Interviewer: Which surface of the target does this binder cover? The target is the guanine nucleotide exchange factor MSS4 homolog from Hymenoptera: MADNDNSIDPKKDAEGKNAEVIYCAYCPSKILNPGAATFVNIDFALPHMLRKRDEDTDKREPISDYWLVDEINNFENIGVSHKVENVKYLACADCEKGPVGWHDLATFRSYIALSRVKHQKPSS

The starting design is an 84-residue minibinder: QPNYRRGMKNPRDYERALDKLSNEELQRLVEVAVRHAPEERREFIREFTRRSAGNREAFISNLTKFMLLLIPDGITLDDLIREV

Folding the sequences together gives this model.
Amino acid sequence: MADNDNSIDPKKDAEGKNAEVIYCAYCPSKILNPGAATFVNIDFALPHMLRKRDEDTDKREPISDYWLVDEINNFENIGVSHKVENVKYLACADCEKGPVGWHDLATFRSYIALSRVKHQKPSS
Amino acid sequence: QPNYRRGMKNPRDYERALDKLSNEELQRLVEVAVRHAPEERREFIREFTRRSAGNREAFISNLTKFMLLLIPDGITLDDLIREV
């Protein structure tokens, strides 16, 4: 069995950082280069990324697998919402689809959901 | 509560606006931004912009990210530029 639900391990390097380039799931925009984020398991519910035509905006998807970004300089491209409670939501700056993650105003740390972005091995 | 998408800030718009400023105005904008930032992040901002000194494109990109993430929402880019 070559493929399974444990796909996160190939996406991490030996230090738990992203081994692959992180792109927007809907456009070619690069969000993070390899090594720019660290895998963390933390429970945080995000608003649904693609709302159905009439779906309420306050519905949230529980998510626990995130790329932690400690340095805001590491983002190649990221759009930011205004403050909602204690966070700002993150989206692709080029196509504006999101939220792909969240920024914690208490800690100044940013988190990108693995399930909401595309991972691609870097070109040698 | 309001739809978060209505308030999305695009770094490209910020970068384009900052690219119209002179290097001297950009340096003054750093000091303006520092005054509006949380106190515990002010030293980070100054170090952050020093690391980009001599590379205008990187300076603008980094300052943009700082303003989007660390400056309170009630302070717009136009407000900051007006203080320059």
């Amino acid at each position: 069995m070559a493929d399974n639900d444990n796909s996160i391990d190939p996406k991490k390097d030996a230090e738990g950082k992203n081994a692959e380039v992180i792109y927007c799931a809907y456009c070619p925009s690069k969000i993070l280069n390899p090594g720019a984020a660290t895998f963390v398991n933390i429970d945080f519910a995000l608003p649904h990324m693609l709302r159905k035509r009439d779906e309420d905006t306050d519905k949230r998807e529980p998510i626990s697998d995130y790329w932690l970004v400690d340095e805001i300089n590491n983002f190649e491209n990221i759009g930011v919402s205004h403050k909602v409670e204690n966070v700002k939501y993150l989206a692709c700056a080029d196509c504006e689809k999101g939220p792909v993650g969240w920024h914690d105003l208490a800690t100044f740390r940013s988190y990108i959901a693995l399930s909401r972005v595309k991972h691609q091995k870097p070109s040698s | 509560q309001p739809n978060y998408r209505r308030g999305m800030k695009n770094p490209r718009d910020y970068e384009r606006a900052l690219d119209k400023l002179s290097n001297e105005e950009l340096q003054r904008l750093v000091e303006v931004a520092v005054r509006h930032a949380p106190e515990e992040r002010r030293e980070f901002i100054r170090e952050f912009t020093r690391r980009s000194a001599g590379n205008r494109e990187a300076f603008i990109s980094n300052l943009t990210k700082f303003m989007l993430l660390l400056i309170p929402d009630g302070i717009t880019l136009d407000d900051l530029i007006r203080e320059v």

Designer: It covers several strands, their neighbouring loops and a short helical stretch. The binder's N-terminal loop runs along target Gly79 to His82, its fourth helix lies against target Ile72, Phe75 and Val80, and its third helix reaches target Asn73 and Phe108. All structures and outcomes here come from computational prediction of the interface, not from measurement.

Interviewer: What does R12Y/L69W do to the starting design?

Designer: It gives a poorer predicted binder, so the start remains the template, meaning the best design so far. In the template, binder Arg12 in the first helix hydrogen-bonds to target Asn77 and forms a salt bridge with Asp94, while binder Leu69 in the fourth helix meets target Ile72, Val80 and His103. The variant cannot be placed reliably, and neither replacement can be blamed alone.

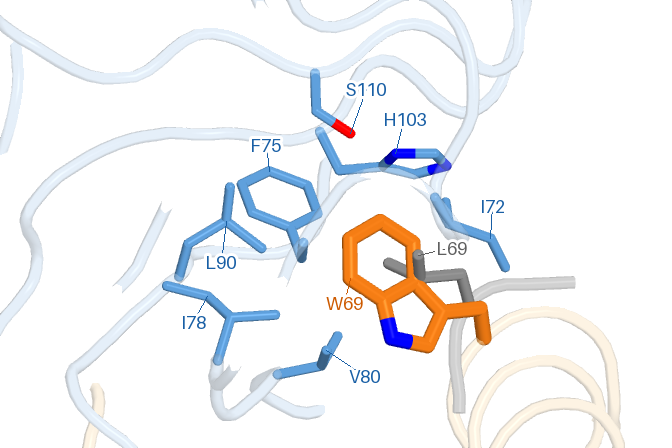
L69W is shown with the old side chain gray, the new one orange, and target residues including Ile72, Val80 and His103 blue. Dashes in these pictures mark polar contacts in a single prediction; the description keeps to bonds found in a majority of the models.

Interviewer: What about E40R, in the third helix?

Designer: The modelled interface is essentially unchanged, and the template stays. Binder Glu40 rests against target Phe108, whereas arginine finds no lasting partner, which suggests that this contact matters little.

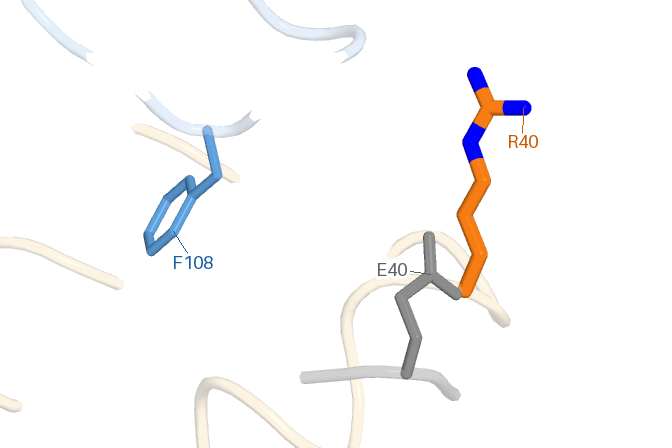
E40R is shown beside target Phe108.

Interviewer: And Y4W, in the N-terminal loop?

Designer: The modelled interface improves, and this variant becomes the template. Binder Tyr4 lies against target Ser81, Tyr89, Gly98 and Pro99, hydrogen-bonding to the Gly98 backbone. Tryptophan gives up that bond but keeps those neighbours and adds Pro47. Its broader ring probably suits this patch of aromatic and proline surfaces.

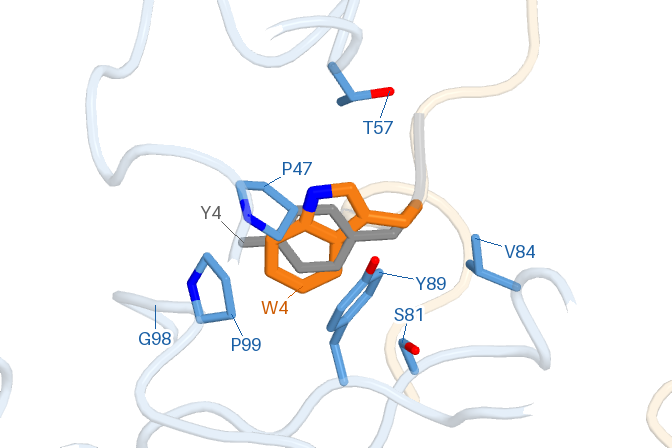
Y4W is shown among target Pro47, Ser81, Tyr89, Gly98 and Pro99.

Interviewer: How does K9R/L68F fare?

Designer: It is a poorer predicted binder and is set aside. Binder loop position 9 keeps its backbone hydrogen bond with target Val80. In the fourth helix, Phe68 still touches target Val80 but lacks leucine's backbone bond to target Lys88. Other contacts also go, including binder Arg51's salt bridge with target Glu71. The bulkier ring may unsettle the helix, though the replacements are not separated.

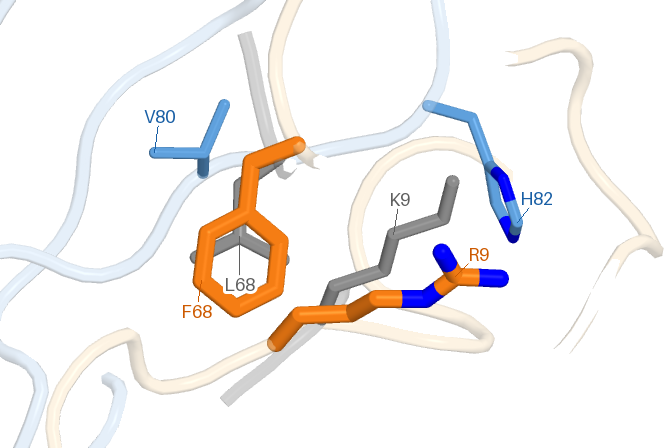
K9R/L68F is shown with target Val80 and His82.

Interviewer: What happens with R6D/R41Q?

Designer: This is a better predicted binder, and both replacements enter the template. Binder loop position 6 has no stable contact either way. In the third helix, Gln41 stays against target Phe108 but loses arginine's hydrogen bond to the target Ala106 backbone. Binder Glu40 gains contact with Phe108, and binder Leu69 loses a backbone bond to target Lys88. These contacts do not readily explain the gain, and neither replacement earns sole credit.

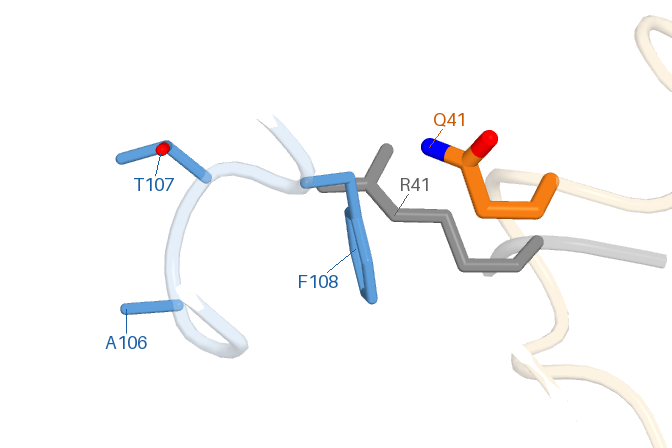
R41Q is shown near target Ala106, Thr107 and Phe108.

Interviewer: What does W4L/R51Y do?

Designer: The modelled interface deteriorates sharply, so the template stands. Binder Leu4 keeps target Gly98 and Pro99 but loses Pro47, Ser81 and Tyr89. Position 51, in the third helix, has no persistent partner before or after. The binder also shifts, and its Arg5, Gly7 and Met8 lose contacts with target Gly98, His82 and Val80, respectively.

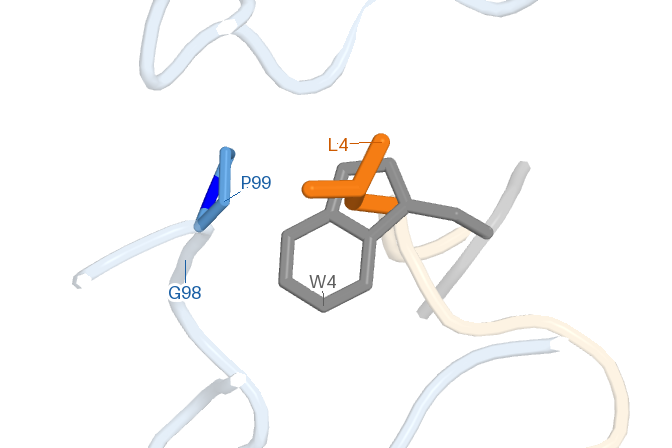
W4L is shown by target Gly98 and Pro99, with the old binder overlaid on the new pose.

Interviewer: And W4L by itself?

Designer: It is a poorer predicted binder than the template and is dropped. Leucine again reaches only target Gly98 and Pro99, and binder Arg5 loses its hydrogen bond to the Gly98 backbone. The decline is smaller than for the pair, suggesting that R51Y adds a cost there.

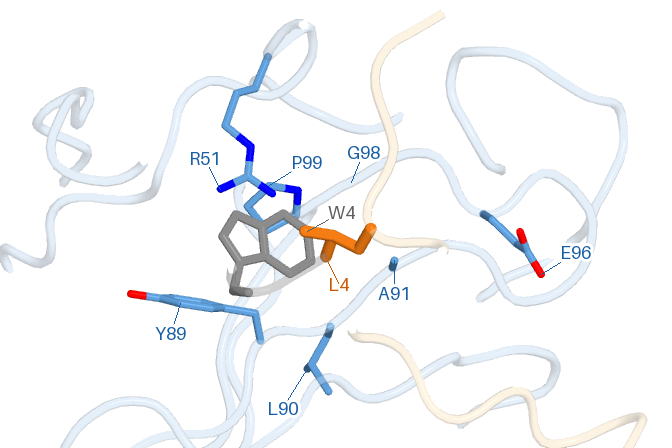
W4L is shown near target Tyr89, Gly98 and Pro99, with the old binder overlaid on the new pose.

Interviewer: How does W4F compare with the template?

Designer: The modelled interface deteriorates, so tryptophan stays. Phenylalanine covers much of the same patch and adds target Ala91, but misses Pro47, and binder Arg5 again loses its bond. An aromatic ring alone is apparently not enough.

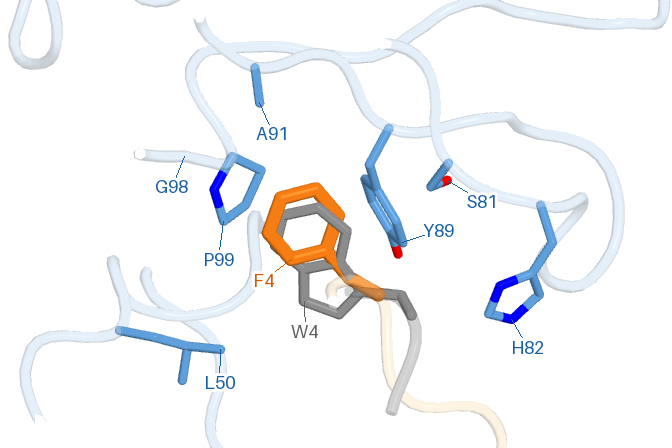
W4F is shown among target Ser81, Tyr89, Ala91, Gly98 and Pro99.

Interviewer: What about W4Y?

Designer: Restoring tyrosine makes a poorer predicted binder, and the template holds. Tyr4 touches target Pro47, Ser81, Tyr89 and Pro99, and trades packing against Gly98 for a hydrogen bond to its backbone. Reaching Pro47 therefore cannot fully explain tryptophan's advantage; the size and shape of its ring seem the likelier reason.

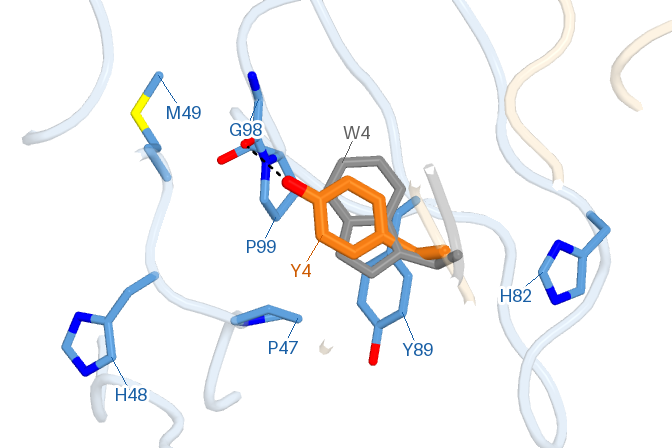
W4Y is shown with target Pro47, Tyr89, Gly98 and Pro99.

Interviewer: What comes of W4V/K65L?

Designer: It is a far poorer predicted binder and is not kept. Binder Val4 reaches only target Tyr89 and Pro99. In the fourth helix, Lys65 lies along target Ile72, Asn73 and Phe75, hydrogen-bonding to the backbones of Asn73 and Phe75. Leucine's side chain cannot donate such bonds and touches only Asn73. Both losses plausibly matter, in unknown proportions.

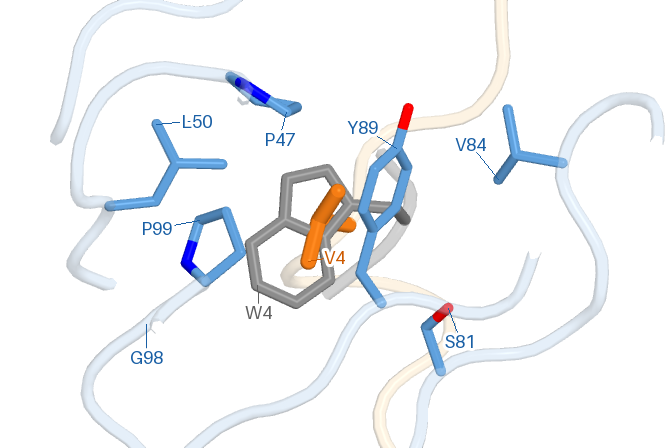
W4V is shown near target Pro47, Ser81, Tyr89 and Pro99.

Interviewer: And M8Q, further along the N-terminal loop?

Designer: The modelled interface deteriorates, and methionine remains. Binder Met8 lies against the target strand at Gly79, Val80 and Ser81. Glutamine only grazes that strand and nearby residues, although binder Trp4 gains contact with target Ala91. A polar amide probably fits this surface less well than a flexible, nonpolar chain.

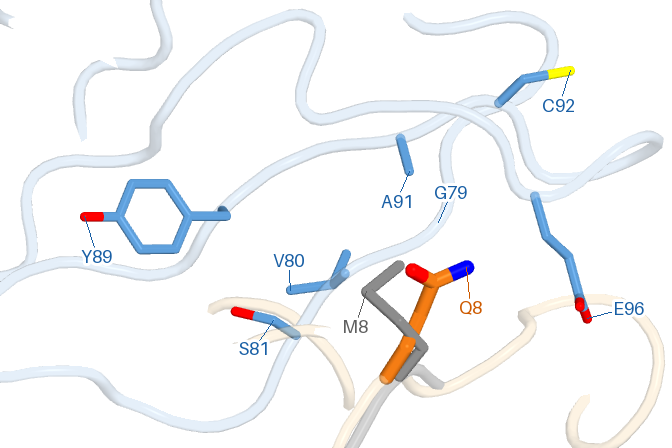
M8Q is shown beside target Gly79, Val80, Ser81 and Ala91.

Interviewer: What does L69F do?

Designer: The modelled interface improves greatly, making this the template. Binder Phe69 keeps leucine's contacts with target Ile72, Val80 and His103, extends to Phe75, Ile78 and Leu90, and makes a backbone hydrogen bond to Lys88. Its ring appears to fill a hydrophobic pocket that leucine only partly occupies. Tryptophan might be too large here, but its pairing with R12Y leaves that unsettled.

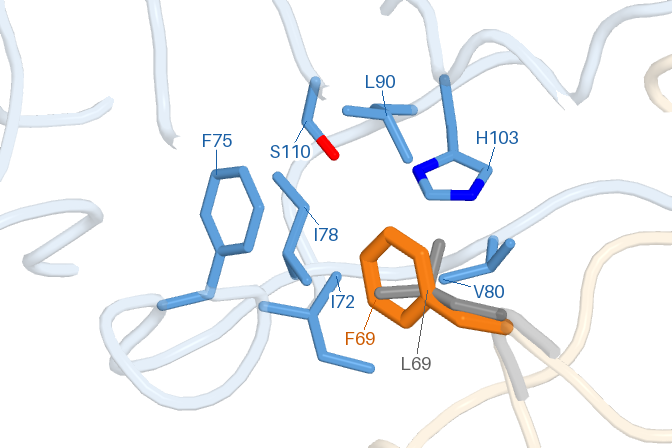
L69F is shown among target Ile72, Phe75, Ile78, Val80, Leu90 and His103.

Interviewer: How about F48V, in the third helix?

Designer: That is a better predicted binder, and it becomes the template. Binder Phe48 touches target Glu71 and Asn73, while valine touches only Asn73. Binder Phe44 now meets target Glu71 and Ile72, and binder Arg51 forms a salt bridge with Glu71, though binder Phe66 loses contact with Ile72. The smaller side chain may let its neighbours settle against the target.

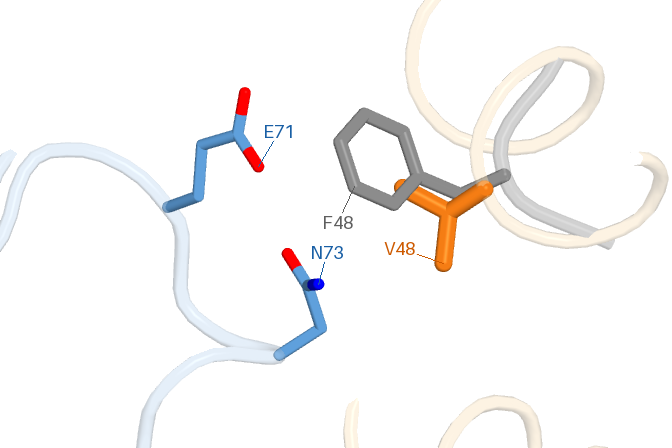
F48V is shown next to target Glu71 and Asn73.

Interviewer: What is the effect of N3S?

Designer: Predicted binding is about the same, so the template keeps asparagine. Neither side chain at this binder loop position engages the target consistently.

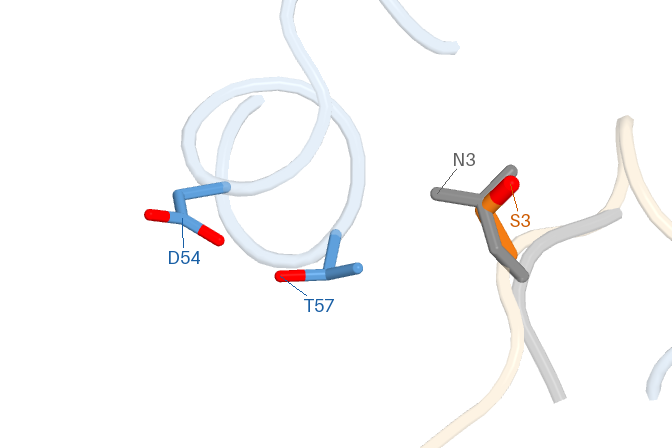
N3S is shown with target Asp54 and Thr57.

Interviewer: And D6S?

Designer: The modelled interface holds level, and the template is unchanged. Neither aspartate nor serine has a steady partner, although binder Met8 gains contact with target Ala91. A negative charge at position 6 seems unnecessary.

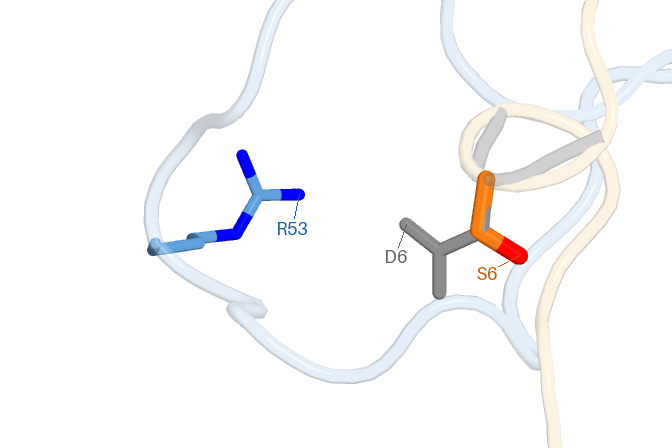
D6S is shown with target Arg53.

Interviewer: What about N3L/D6E?

Designer: It makes no appreciable difference to the prediction and is not carried forward. Where the old residues have no regular contacts, binder Leu3 brushes target Val84 and binder Glu6 brushes target His82. Binder Gly7 gains a hydrogen bond to His82, while binder Arg5 loses its bond to target Gly98.

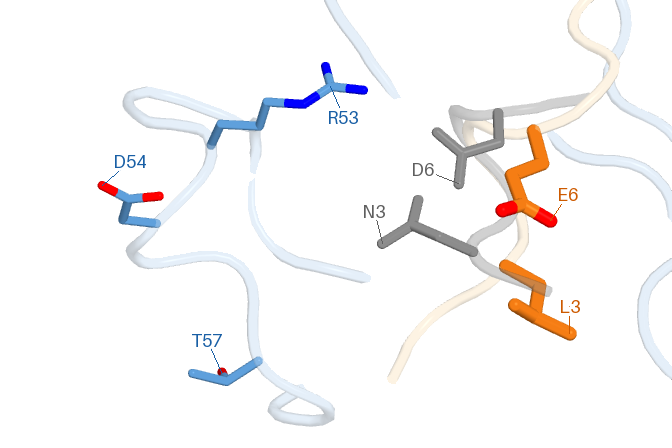
N3L/D6E is shown with target Arg53, Asp54 and Thr57.

Interviewer: Which design ranks highest overall?

Designer: The template carrying Y4W/R6D/R41Q/F48V/L69F is a far better predicted binder than the start, with a confidently modelled interface. Its sequence is: QPNWRDGMKNPRDYERALDKLSNEELQRLVEVAVRHAPEEQREFIREVTRRSAGNREAFISNLTKFMLFLIPDGITLDDLIREV

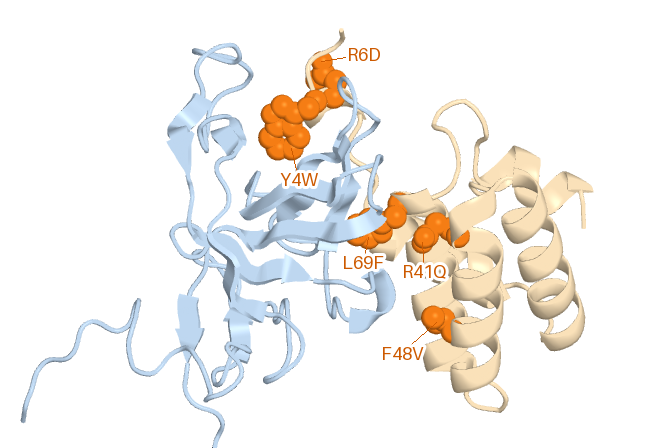
The whole final complex is shown with the target pale blue, the binder pale orange, and side chains that differ from the start as orange spheres.

Interviewer: What does this target want from a binder?

Designer: The predictions favor aromatic anchors matched to their sites: tryptophan at binder position 4, against target Pro47, Tyr89 and Pro99, and phenylalanine at 69, in the pocket lined by target Ile72, Phe75, Ile78, Val80 and Leu90. They also prefer methionine to glutamine at binder position 8, and compact valine to phenylalanine at 48.

Polar contacts surround these anchors, although their individual worth is not isolated. The backbones of binder Gly7 and Lys9 pair with target His82 and Val80, binder Lys65 bonds to the target backbone, and binder Arg12, Arg51 and Asp73 form salt bridges with target Asp94, Glu71 and Lys88, respectively. Binder positions 3 and 6 appear tolerant. The predictions argue against shrinking position 4 or making position 8 polar and, less certainly because the evidence comes from paired replacements, against disturbing binder Arg12, Arg51, Lys65 or Leu68.